# Antibody Fv design against a Nostocales iron ABC transporter substrate-binding protein

The target is an iron ABC transporter substrate-binding protein from Nostocales; the sequence may be one domain of it.

Target: MGNITFVKENQEVIAADGANLRQKALQNNIDIYKLFGKMMNCGGYGQCGCCVVEVVEGMENLSPRTDAENRLLKKKPENCRLACQTLVNGPVSVVTKP

Starting antibody Fv, heavy and light chains, each numbered sequentially: VH: EVQLVESGGGLVQPGGSLRLSCAASEFTVSSSIISWVRQAPGKGLEWVSVIDDTGSTYYADSVKGRFTISRDNSKNTLYLQMNSLRAEDTGVYYCARYEFGSSGYWGQGTLVTVSS VL: DIQMTQSPSSLSASVGDRVTITCQASQDDNSFKNWYQQKPGKAPKLLIFDVDMLLTGVPSRFSASGSGTDFTFTISSLQPEDIATYYCHQGGDDSATFGQGTRLEIK

Folding the sequences together gives this model.
């Protein structure tokens, strides 16, 4: 069990270990997509770079980067993850729409 | 097949008003993100406005305060209310819908001419 | 709004030529940088999303790249059906902007 802190939204969400970050955000009405990302996202299948979050704290509590993330985030800072590819296994703080 | 049909364009004097319509078929406007894009004769594209699936609205700086995007779900139609029209608002107005993996769906356009 | 400045404004090339169009954003931001094609008398269509992702059905001769404020669109071997005006575009958090366009003609 761990809290996901959405820094911009000033909201904490409780997540069981193995929870998908994108799903938890959407279930709790956290807006993770920029306007054009709302229009063009792949639905969480790791085919686009629309669901980017910046991890401020707790990177060690997240699942390893996937091959999709390595491909889609290669031009982004290393503390960025794709929410659809990220499983949460402990406390973490993220910034949406970085 | 998905279709978007714009209407309501015409000739109007500066300071006047016009309401454009975008009728949609084969998809539901209330659950879609749809935009207005315009193109002055012989010129490039200019984004105008978007309404998202929650009803939030967004405007280019050039039209803020003068244009209002809206939709009527019972008629499956998107609207653009244009007030305080200026000569630089002249152009063909398109409505467009995007979806992942496709080039998007655009109407044929409707011409708005703002002239004395 | 972010300004998108394209170069050149027009371009004439022969079938088989490599064509390059550049685009510069007025600020380095995190908006999506996209490329559209508009053929004469037709509505525009999106070719490339988010810098370099080709959409389904877009021929592999089209590509794009870039980072920061500088973005490039390339046709590796120009075909007659590629006659069009090409636009760079940014789609951001609450706004979008097109470049002024590059008209491409065949010699």
């Amino acid at each position: 069990m761990g809290n996901i802190t959405f820094v911009k939204e000033n909201q904490e969400v409780i997540a069981a270990d193995g929870a998908n970050l994108r799903q938890k955000a959407l279930q709790n009405n956290i807006d993770i997509y920029k306007l054009f990302g709302k229009m063009m996202n792949c639905g969480g299948y790791g085919q686009c770079g629309c669901c980017v979050v910046e991890v401020v704290e707790g990177m060690e509590n997240l699942s390893p980067r996937t091959d999709a993330e390595n491909r889609l985030l290669k031009k982004k800072p290393e503390n960025c993850r794709l929410a659809c590819q990220t499983l949460v296994n402990g406390p973490v703080s993220v910034v949406t729409k970085p | 097949e998905v279709q978007l049909v714009e209407s309501g364009g015409g000739l109007v004097q500066p300071g006047g008003s016009l309401r454009l319509s975008c009728a949609a078929s084969e998809f539901t406007v209330s659950s879609s993100i749809i935009s207005w894009v315009r193109q002055a004769p012989g010129k490039g594209l200019e984004w105008v406005s978007v309404i998202d699936d929650t009803g939030s609205t967004y405007y280019a700086d050039s039209v803020k305060g003068r244009f209002t995007i809206s939709r009527d779900n019972s008629k499956n139609t998107l609207y653009l209310q244009m007030n305080s029209l200026r000569a630089e608002d002249t152009g063909v107005y398109y409505c467009a819908r995007y979806e992942f993996g496709s080039s998007g769906y655009w109407g044929q356009g409707t011409l708005v001419t703002v002239s004395s | 709004d972010i300004q998108m400045t394209q170069s050149p404004s027009s371009l004439s090339a022969s079938v088989g030529d490599r064509v390059t169009i550049t685009c510069q954003a007025s600020q380095d931001d995190n908006s999506f940088k996209n490329w559209y094609q508009q053929k004469p008398g037709k509505a525009p269509k999106l070719l490339i999303f988010d810098v370099d992702m080709l959409l389904t059905g877009v021929p592999s001769r089209f590509s794009a790249s870039g980072s920061g404020t500088d973005f490039t669109f390339t046709i590796s071997s120009l075909q007659p059906e590629d006659i069009a005006t090409y636009y760079c575009h940014q789609g951001g958090d609450d706004s979008a902007t097109f470049g002024q366009g590059t008209r491409l003609e065949i010699k």

The structures and the verdicts on binding below all come from computed prediction; nothing here was measured.

1. The first design carried one substitution in the starting Fv, light-chain Ser31Asp in CDR-L1. Due to Ser31Asp, the predicted interaction was undisturbed, and the working design stayed as it was. Ser31 had made only marginal contact with target Lys34, whereas Asp31 formed a salt bridge with it. The opposite charges suit each other, but the new pairing probably added little to a contact that was already peripheral.

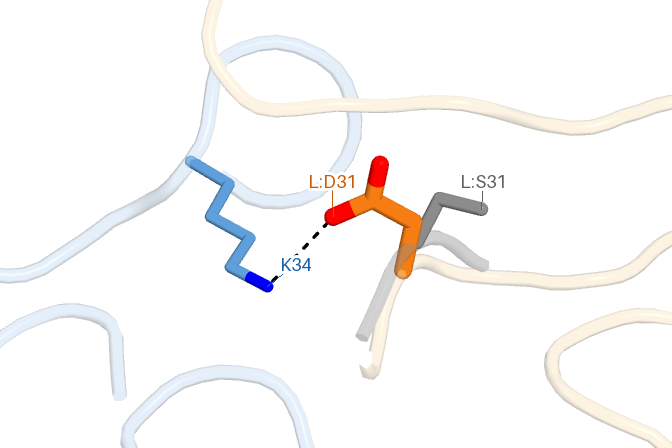
Light-chain Ser31Asp, shown with target Lys34. Only one of the repeated predictions is pictured each time, with dashes for its possible hydrogen bonds; the text follows the consensus of the predictions, so the two can differ.

2. This design joined two light-chain substitutions, Ser31Gln in CDR-L1 and Gly91Leu in CDR-L3. Ser31Gln/Gly91Leu was a predicted loss for binding and was not kept. In the working design, Ser31 lay at the edge of target Lys34 and Gly91 at the edge of target Phe36. The model of the new complex was too uncertain to show what replaced those contacts. Both new side chains are much larger than the old ones, so crowding is a possible reason, but the pair cannot be separated.

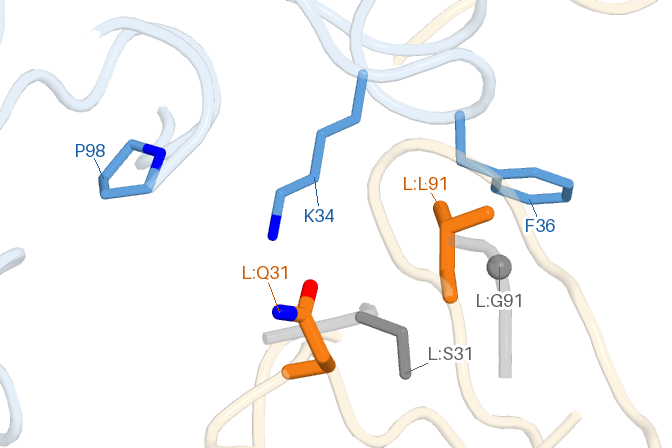
Light-chain Ser31Gln/Gly91Leu laid onto the earlier design's pose, with target Lys34, Phe36 and Pro98.

3. Heavy-chain Phe100Asn in CDR-H3 was combined with light-chain His89Tyr in CDR-L3. Predicted binding of the target by this binder after Phe100Asn/His89Tyr deteriorated, so the working design was retained. Phe100 had packed against target Met40, Asn41, Cys42, Gln47 and Cys48, and His89 against target Phe36. No trustworthy placement emerged for either replacement. Asparagine is smaller and more polar than phenylalanine and would be expected to fill that broad contact poorly, though the share due to His89Tyr is unknown.

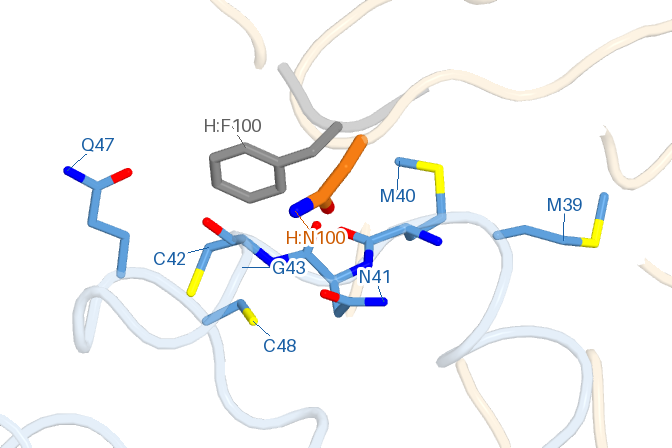
Heavy-chain Phe100Asn laid onto the earlier design's pose, with target Met39, Met40, Asn41, Cys42, Gly43, Gln47 and Cys48.

4. Light-chain Gly91Ser, in CDR-L3, was tested alone. Predicted binding affinity following Gly91Ser turned out unchanged, and the substitution was not carried forward. Glycine had only grazed target Phe36; serine packed against it. The added side chain is small and polar, which may be why the extra contact with an aromatic ring brought no visible benefit.

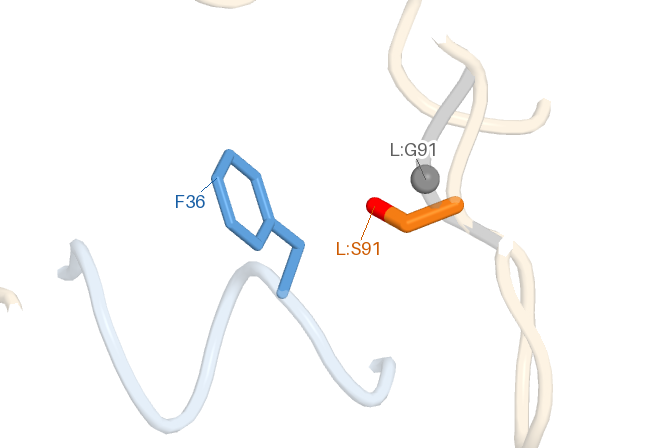
Light-chain Gly91Ser, shown with target Phe36.

5. Two light-chain substitutions came together here, Phe32Gly in CDR-L1 and Ala96Gly in CDR-L3. Relative to the working design, predicted binding worsened with Phe32Gly/Ala96Gly, and neither was kept. Phe32 had packed on target Lys34, Phe36, Gly37 and Cys50, while Ala96 had only a slight contact with target Phe36. The new complex could not be modelled with confidence. Glycine has no side chain to replace the phenyl ring, a likely contributor, but this design alone does not divide the effect between the two positions.

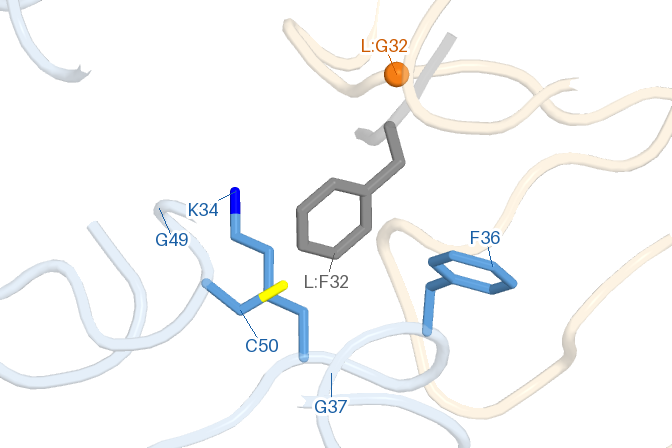
Light-chain Phe32Gly, shown with target Lys34, Phe36, Gly37, Gly49 and Cys50.

6. The next substitution was light-chain Asn30Asp in CDR-L1. Judged against the working design, Asn30Asp conferred no change in predicted binding to the target, and Asn30 remained. Both residues hydrogen-bonded to target Lys34 through their own backbone. The asparagine side chain had also hydrogen-bonded to the backbone of target Pro98 and packed on that residue; aspartate gave this up for a salt bridge with target Lys76. The gain and the loss may roughly have cancelled.

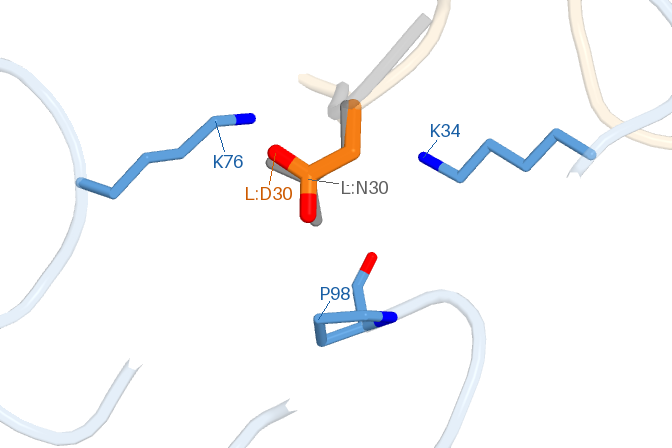
Light-chain Asn30Asp, shown with target Lys34, Lys76 and Pro98.

7. Heavy-chain Tyr58Thr in CDR-H2 was paired with light-chain Phe32Trp in CDR-L1. Due to Tyr58Thr/Phe32Trp, the predicted interaction was severely undermined, and the working design was left alone. Tyr58 had packed on target Leu35, and Phe32 on target Lys34, Phe36, Gly37 and Cys50. The prediction did not settle on a reliable arrangement for the new pair. Threonine offers less surface to Leu35 and tryptophan is bulkier than phenylalanine; either could have hurt, and nothing here says which did.

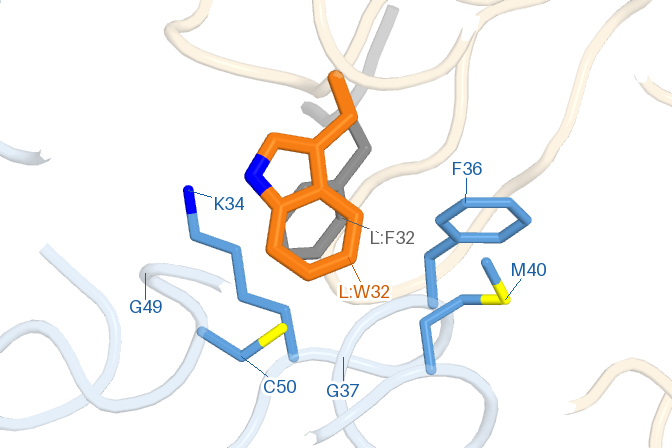
Light-chain Phe32Trp, shown with target Lys34, Phe36, Gly37, Met40, Gly49 and Cys50.

8. Heavy-chain Ser103Thr in CDR-H3 was joined to light-chain Ser95Leu in CDR-L3. Ser103Thr/Ser95Leu was a predicted gain for binding, and the pair became the new working design. The contacts do not explain it. Residue 103 touched no target residue before or after, and Leu95 lost even the slight contact Ser95 had with target Leu35. Elsewhere, light-chain Asp93 came to pack on target Lys34, while heavy-chain Val50 lost its packing on Leu35 and light-chain Phe32 its packing on Lys34.

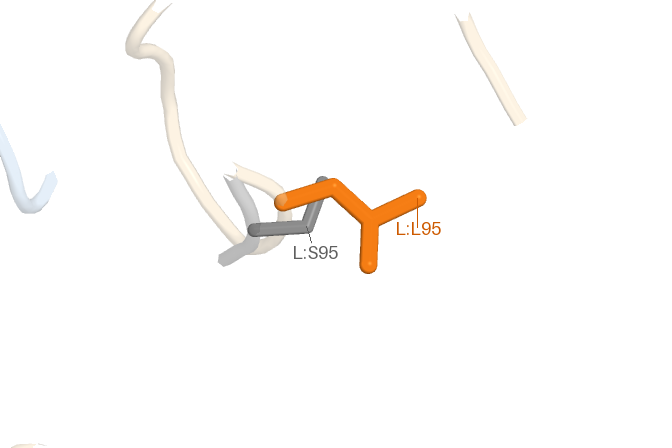
Light-chain Ser95Leu, with no target residue close enough to be drawn.

9. Heavy-chain Tyr98Phe in CDR-H3 was combined with light-chain Leu55Gln in CDR-L2. Predicted binding of the target by this binder after Tyr98Phe/Leu55Gln improved, and both substitutions were carried forward. Phe98 packed on target Met39 and Met40 just as Tyr98 had, so the aromatic contact survived without the hydroxyl. Gln55 gained only a marginal contact with Met40. Val50 and Phe32 recovered the packing lost in the previous design, and heavy-chain Tyr58 hydrogen-bonded to target Lys38. Which substitution mattered is unresolved.

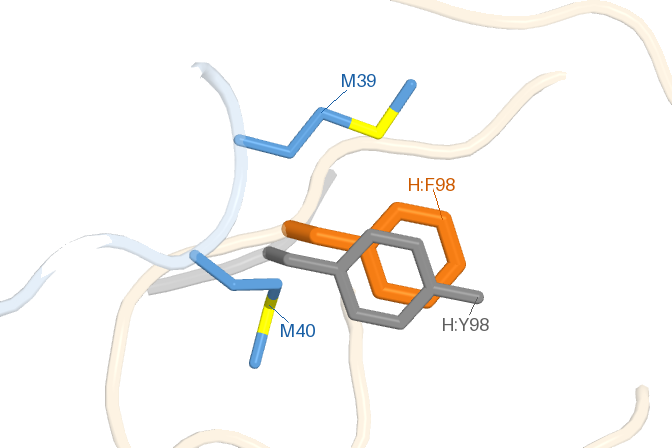
Heavy-chain Tyr98Phe, shown with target Met39 and Met40.

10. Light-chain Phe32Ile, in CDR-L1, was tested by itself. Predicted binding affinity following Phe32Ile turned out lower, and Phe32 was kept. The phenylalanine had packed on target Lys34, Phe36, Gly37 and Cys50; isoleucine held on to Phe36 alone. Greasiness was therefore not enough. The smaller, non-aromatic side chain probably could not cover the same surface.

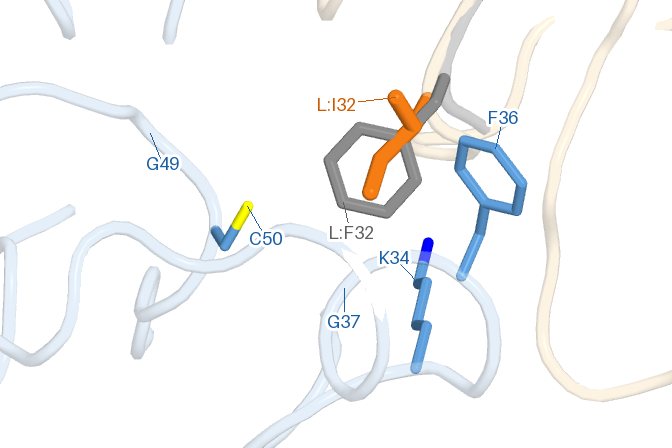
Light-chain Phe32Ile, shown with target Lys34, Phe36, Gly37, Gly49 and Cys50.

11. Light-chain Ser31Ala, in CDR-L1, removed a hydroxyl. Relative to the working design, predicted binding held steady with Ser31Ala, and the serine stayed. Both side chains made the same fringe contact with target Lys34, which suggests that the hydroxyl contributed little there.

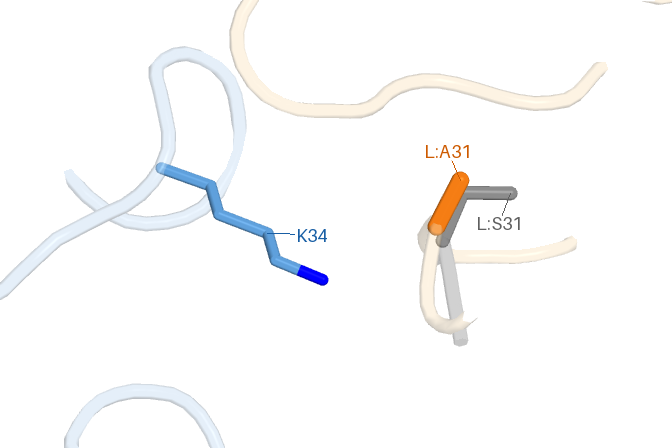
Light-chain Ser31Ala, shown with target Lys34.

12. Position 95 of the light chain, in CDR-L3, changed again, this time as Leu95Ile. Judged against the working design, Leu95Ile conferred improved predicted binding to the target and was carried forward. Leu95 had touched target Leu35 and Phe36 only lightly, and Ile95 had no steady contact. Light-chain Asn30 regained packing on target Pro98, but heavy-chain Trp47 lost packing on Met39 and heavy-chain Tyr58 its hydrogen bond to Lys38. These changes do not account for the gain.

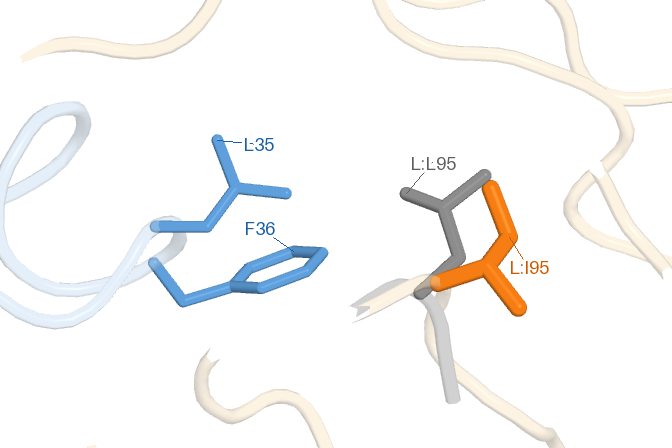
Light-chain Leu95Ile, shown with target Leu35 and Phe36.

13. Light-chain Ser31Pro placed a proline in CDR-L1. Due to Ser31Pro, the predicted interaction was badly undermined, and the substitution was dropped. The slight contact with target Lys34 disappeared, a small loss in itself. Beyond it, Asn30 lost its packing on target Pro98, and Asp93 lost both its hydrogen bond to the backbone of target Leu35 and its packing on Lys97, while heavy-chain Trp47 gained packing on Met39. Proline restricts the backbone, so a disturbed loop is a plausible cause.

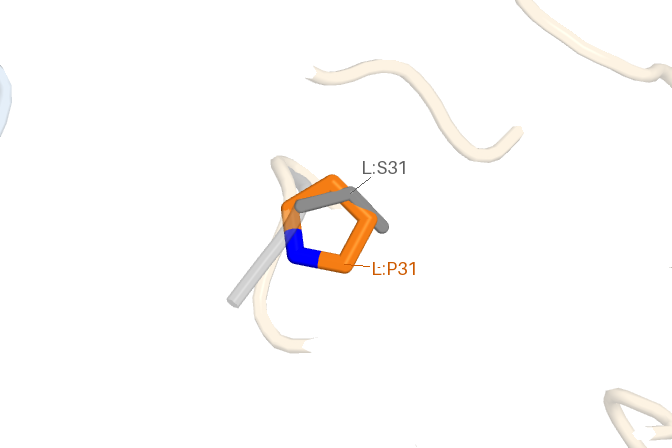
Light-chain Ser31Pro, with no target residue close enough to be drawn.

14. Light-chain Ala96Gly, in CDR-L3, was now made without a partner. Ala96Gly was a predicted gain for binding and entered the working design. Ala96 had packed on target Phe36, and Gly96 made no steady contact, so the gain came despite a lost contact and remains unexplained by the interface. It also suggests that Phe32Gly was the harmful member of the earlier Phe32Gly/Ala96Gly pair, with the caution that the surrounding sequence had since changed.

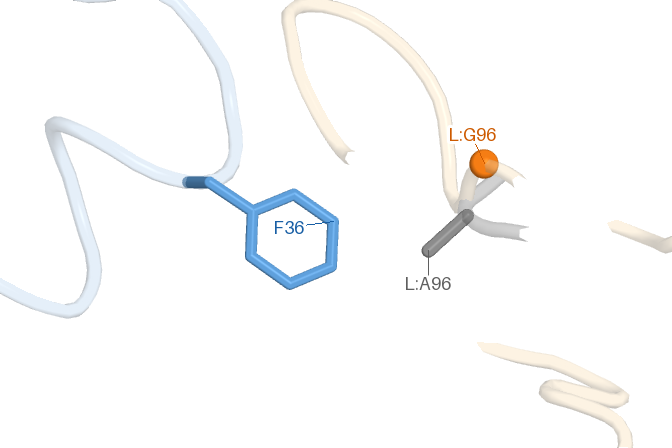
Light-chain Ala96Gly, shown with target Phe36.

15. Light-chain Asp50Thr, in CDR-L2, replaced an acidic residue with a neutral one. Predicted binding of the target by this binder after Asp50Thr deteriorated sharply, and Asp50 was retained. Asp50 had only brushed target Gly49, and Thr50 only brushed Cys48. Heavy-chain Phe100 gained packing on Cys48, while light-chain Asp93 lost its hydrogen bond to the backbone of Leu35. That loss may contribute, but the contacts seem too modest to explain so large a drop.

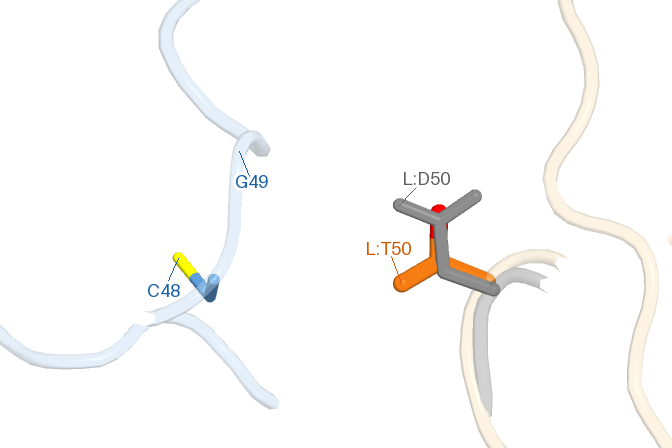
Light-chain Asp50Thr, shown with target Cys48 and Gly49.

16. Light-chain Phe32Tyr, in CDR-L1, kept an aromatic ring and added a hydroxyl. Predicted binding affinity following Phe32Tyr turned out unchanged, so the phenylalanine stayed. Tyr32 still packed on target Lys34, Phe36 and Gly37, losing only the contact with Cys50. Keeping the ring probably preserved most of what this position provides.

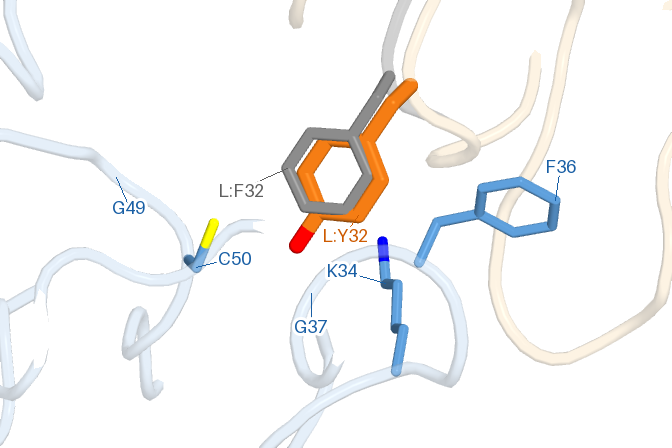
Light-chain Phe32Tyr, shown with target Lys34, Phe36, Gly37, Gly49 and Cys50.

17. Heavy-chain Phe100Thr, in CDR-H3, was tested alone. Relative to the working design, predicted binding worsened greatly with Phe100Thr, and Phe100 was kept. Phe100 had packed on target Met40, Asn41, Cys42 and Gln47. Thr100 packed only on Asn41 and Cys42, though its side chain hydrogen-bonded to the backbone of Met40, Asn41 and Cys42. Light-chain Asp93 also lost its hydrogen bond to the Leu35 backbone and its packing on Lys97. The new polar contacts evidently did not make up for the missing aromatic bulk.

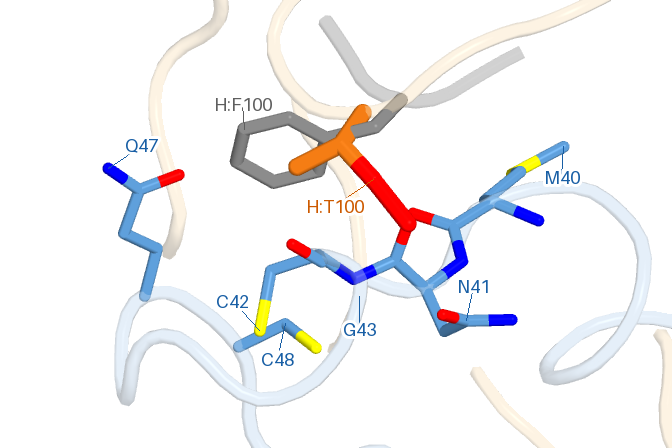
Heavy-chain Phe100Thr, shown with target Met40, Asn41, Cys42, Gly43, Gln47 and Cys48.

18. Heavy-chain Tyr58Phe in CDR-H2 was combined with light-chain Gly91Ser in CDR-L3. Judged against the working design, Tyr58Phe/Gly91Ser conferred diminished predicted binding to the target, and neither was adopted. Phe58 still packed on target Leu35, and Ser91 packed on Phe36 where Gly91 had only skimmed it. Lost were light-chain backbone hydrogen bonds from Gly66 to Lys75 and from Gly92 to Phe36, and Asp93's packing on Lys34. Gly91Ser alone had been neutral in the starting Fv, which points towards Tyr58Phe without proving it.

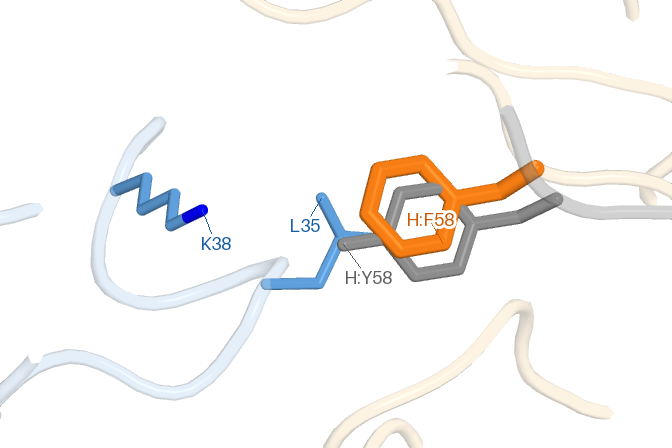
Heavy-chain Tyr58Phe, shown with target Leu35 and Lys38.

The best design overall was the one reached with light-chain Ala96Gly. It carries heavy-chain Tyr98Phe/Ser103Thr and light-chain Leu55Gln/Ser95Ile/Ala96Gly, and its predicted binding is far better than that of the starting Fv.

Final design: VH: EVQLVESGGGLVQPGGSLRLSCAASEFTVSSSIISWVRQAPGKGLEWVSVIDDTGSTYYADSVKGRFTISRDNSKNTLYLQMNSLRAEDTGVYYCARFEFGSTGYWGQGTLVTVSS VL: DIQMTQSPSSLSASVGDRVTITCQASQDDNSFKNWYQQKPGKAPKLLIFDVDMLQTGVPSRFSASGSGTDFTFTISSLQPEDIATYYCHQGGDDIGTFGQGTRLEIK

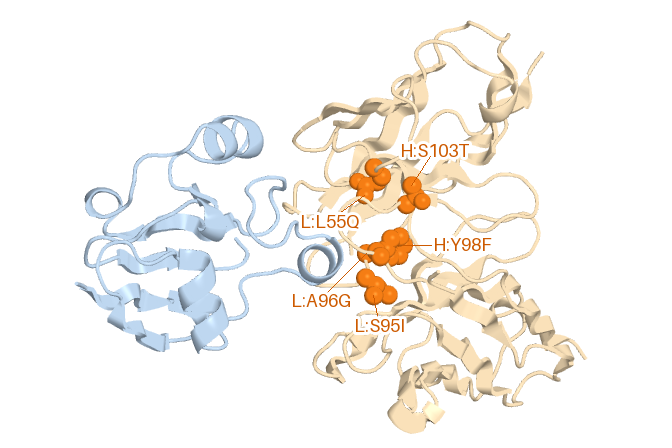
The whole final complex, with the target pale blue, the binder pale orange, and the side chains that differ from the start as orange spheres.

**What this target wants from a binder**

The predictions favor large aromatic side chains at two positions. Heavy-chain Phe100 covers target Met40, Asn41, Cys42 and Gln47, and threonine there was very costly even with new hydrogen bonds. Light-chain residue 32 covers Lys34, Phe36 and Gly37; phenylalanine and tyrosine served equally, and isoleucine did not. Tryptophan there was seen only beside another substitution, so it remains doubtful. Heavy-chain Phe98 suits Met39 and Met40, although its arrival coincided with Leu55Gln. Tyr58 on the same chain is best left alone, since both designs that changed it did worse, each with a second substitution present.

The target's lysines invite acidic partners. Heavy-chain Asp52 pairs with Lys38 and light-chain Asp93 with Lys97, though neither was varied. Extra acids at light-chain 30 and 31 formed salt bridges without improving the prediction, so charge pairing alone is no guarantee. Light-chain Asp50 is worth keeping, for reasons its contacts do not reveal.

In CDR-L1, position 31 tolerates serine, alanine or aspartate, but proline should be avoided. In CDR-L3, isoleucine at 95 and glycine at 96 are favored despite making no steady contact with the target, a reminder that counting contacts at the substituted residue can mislead.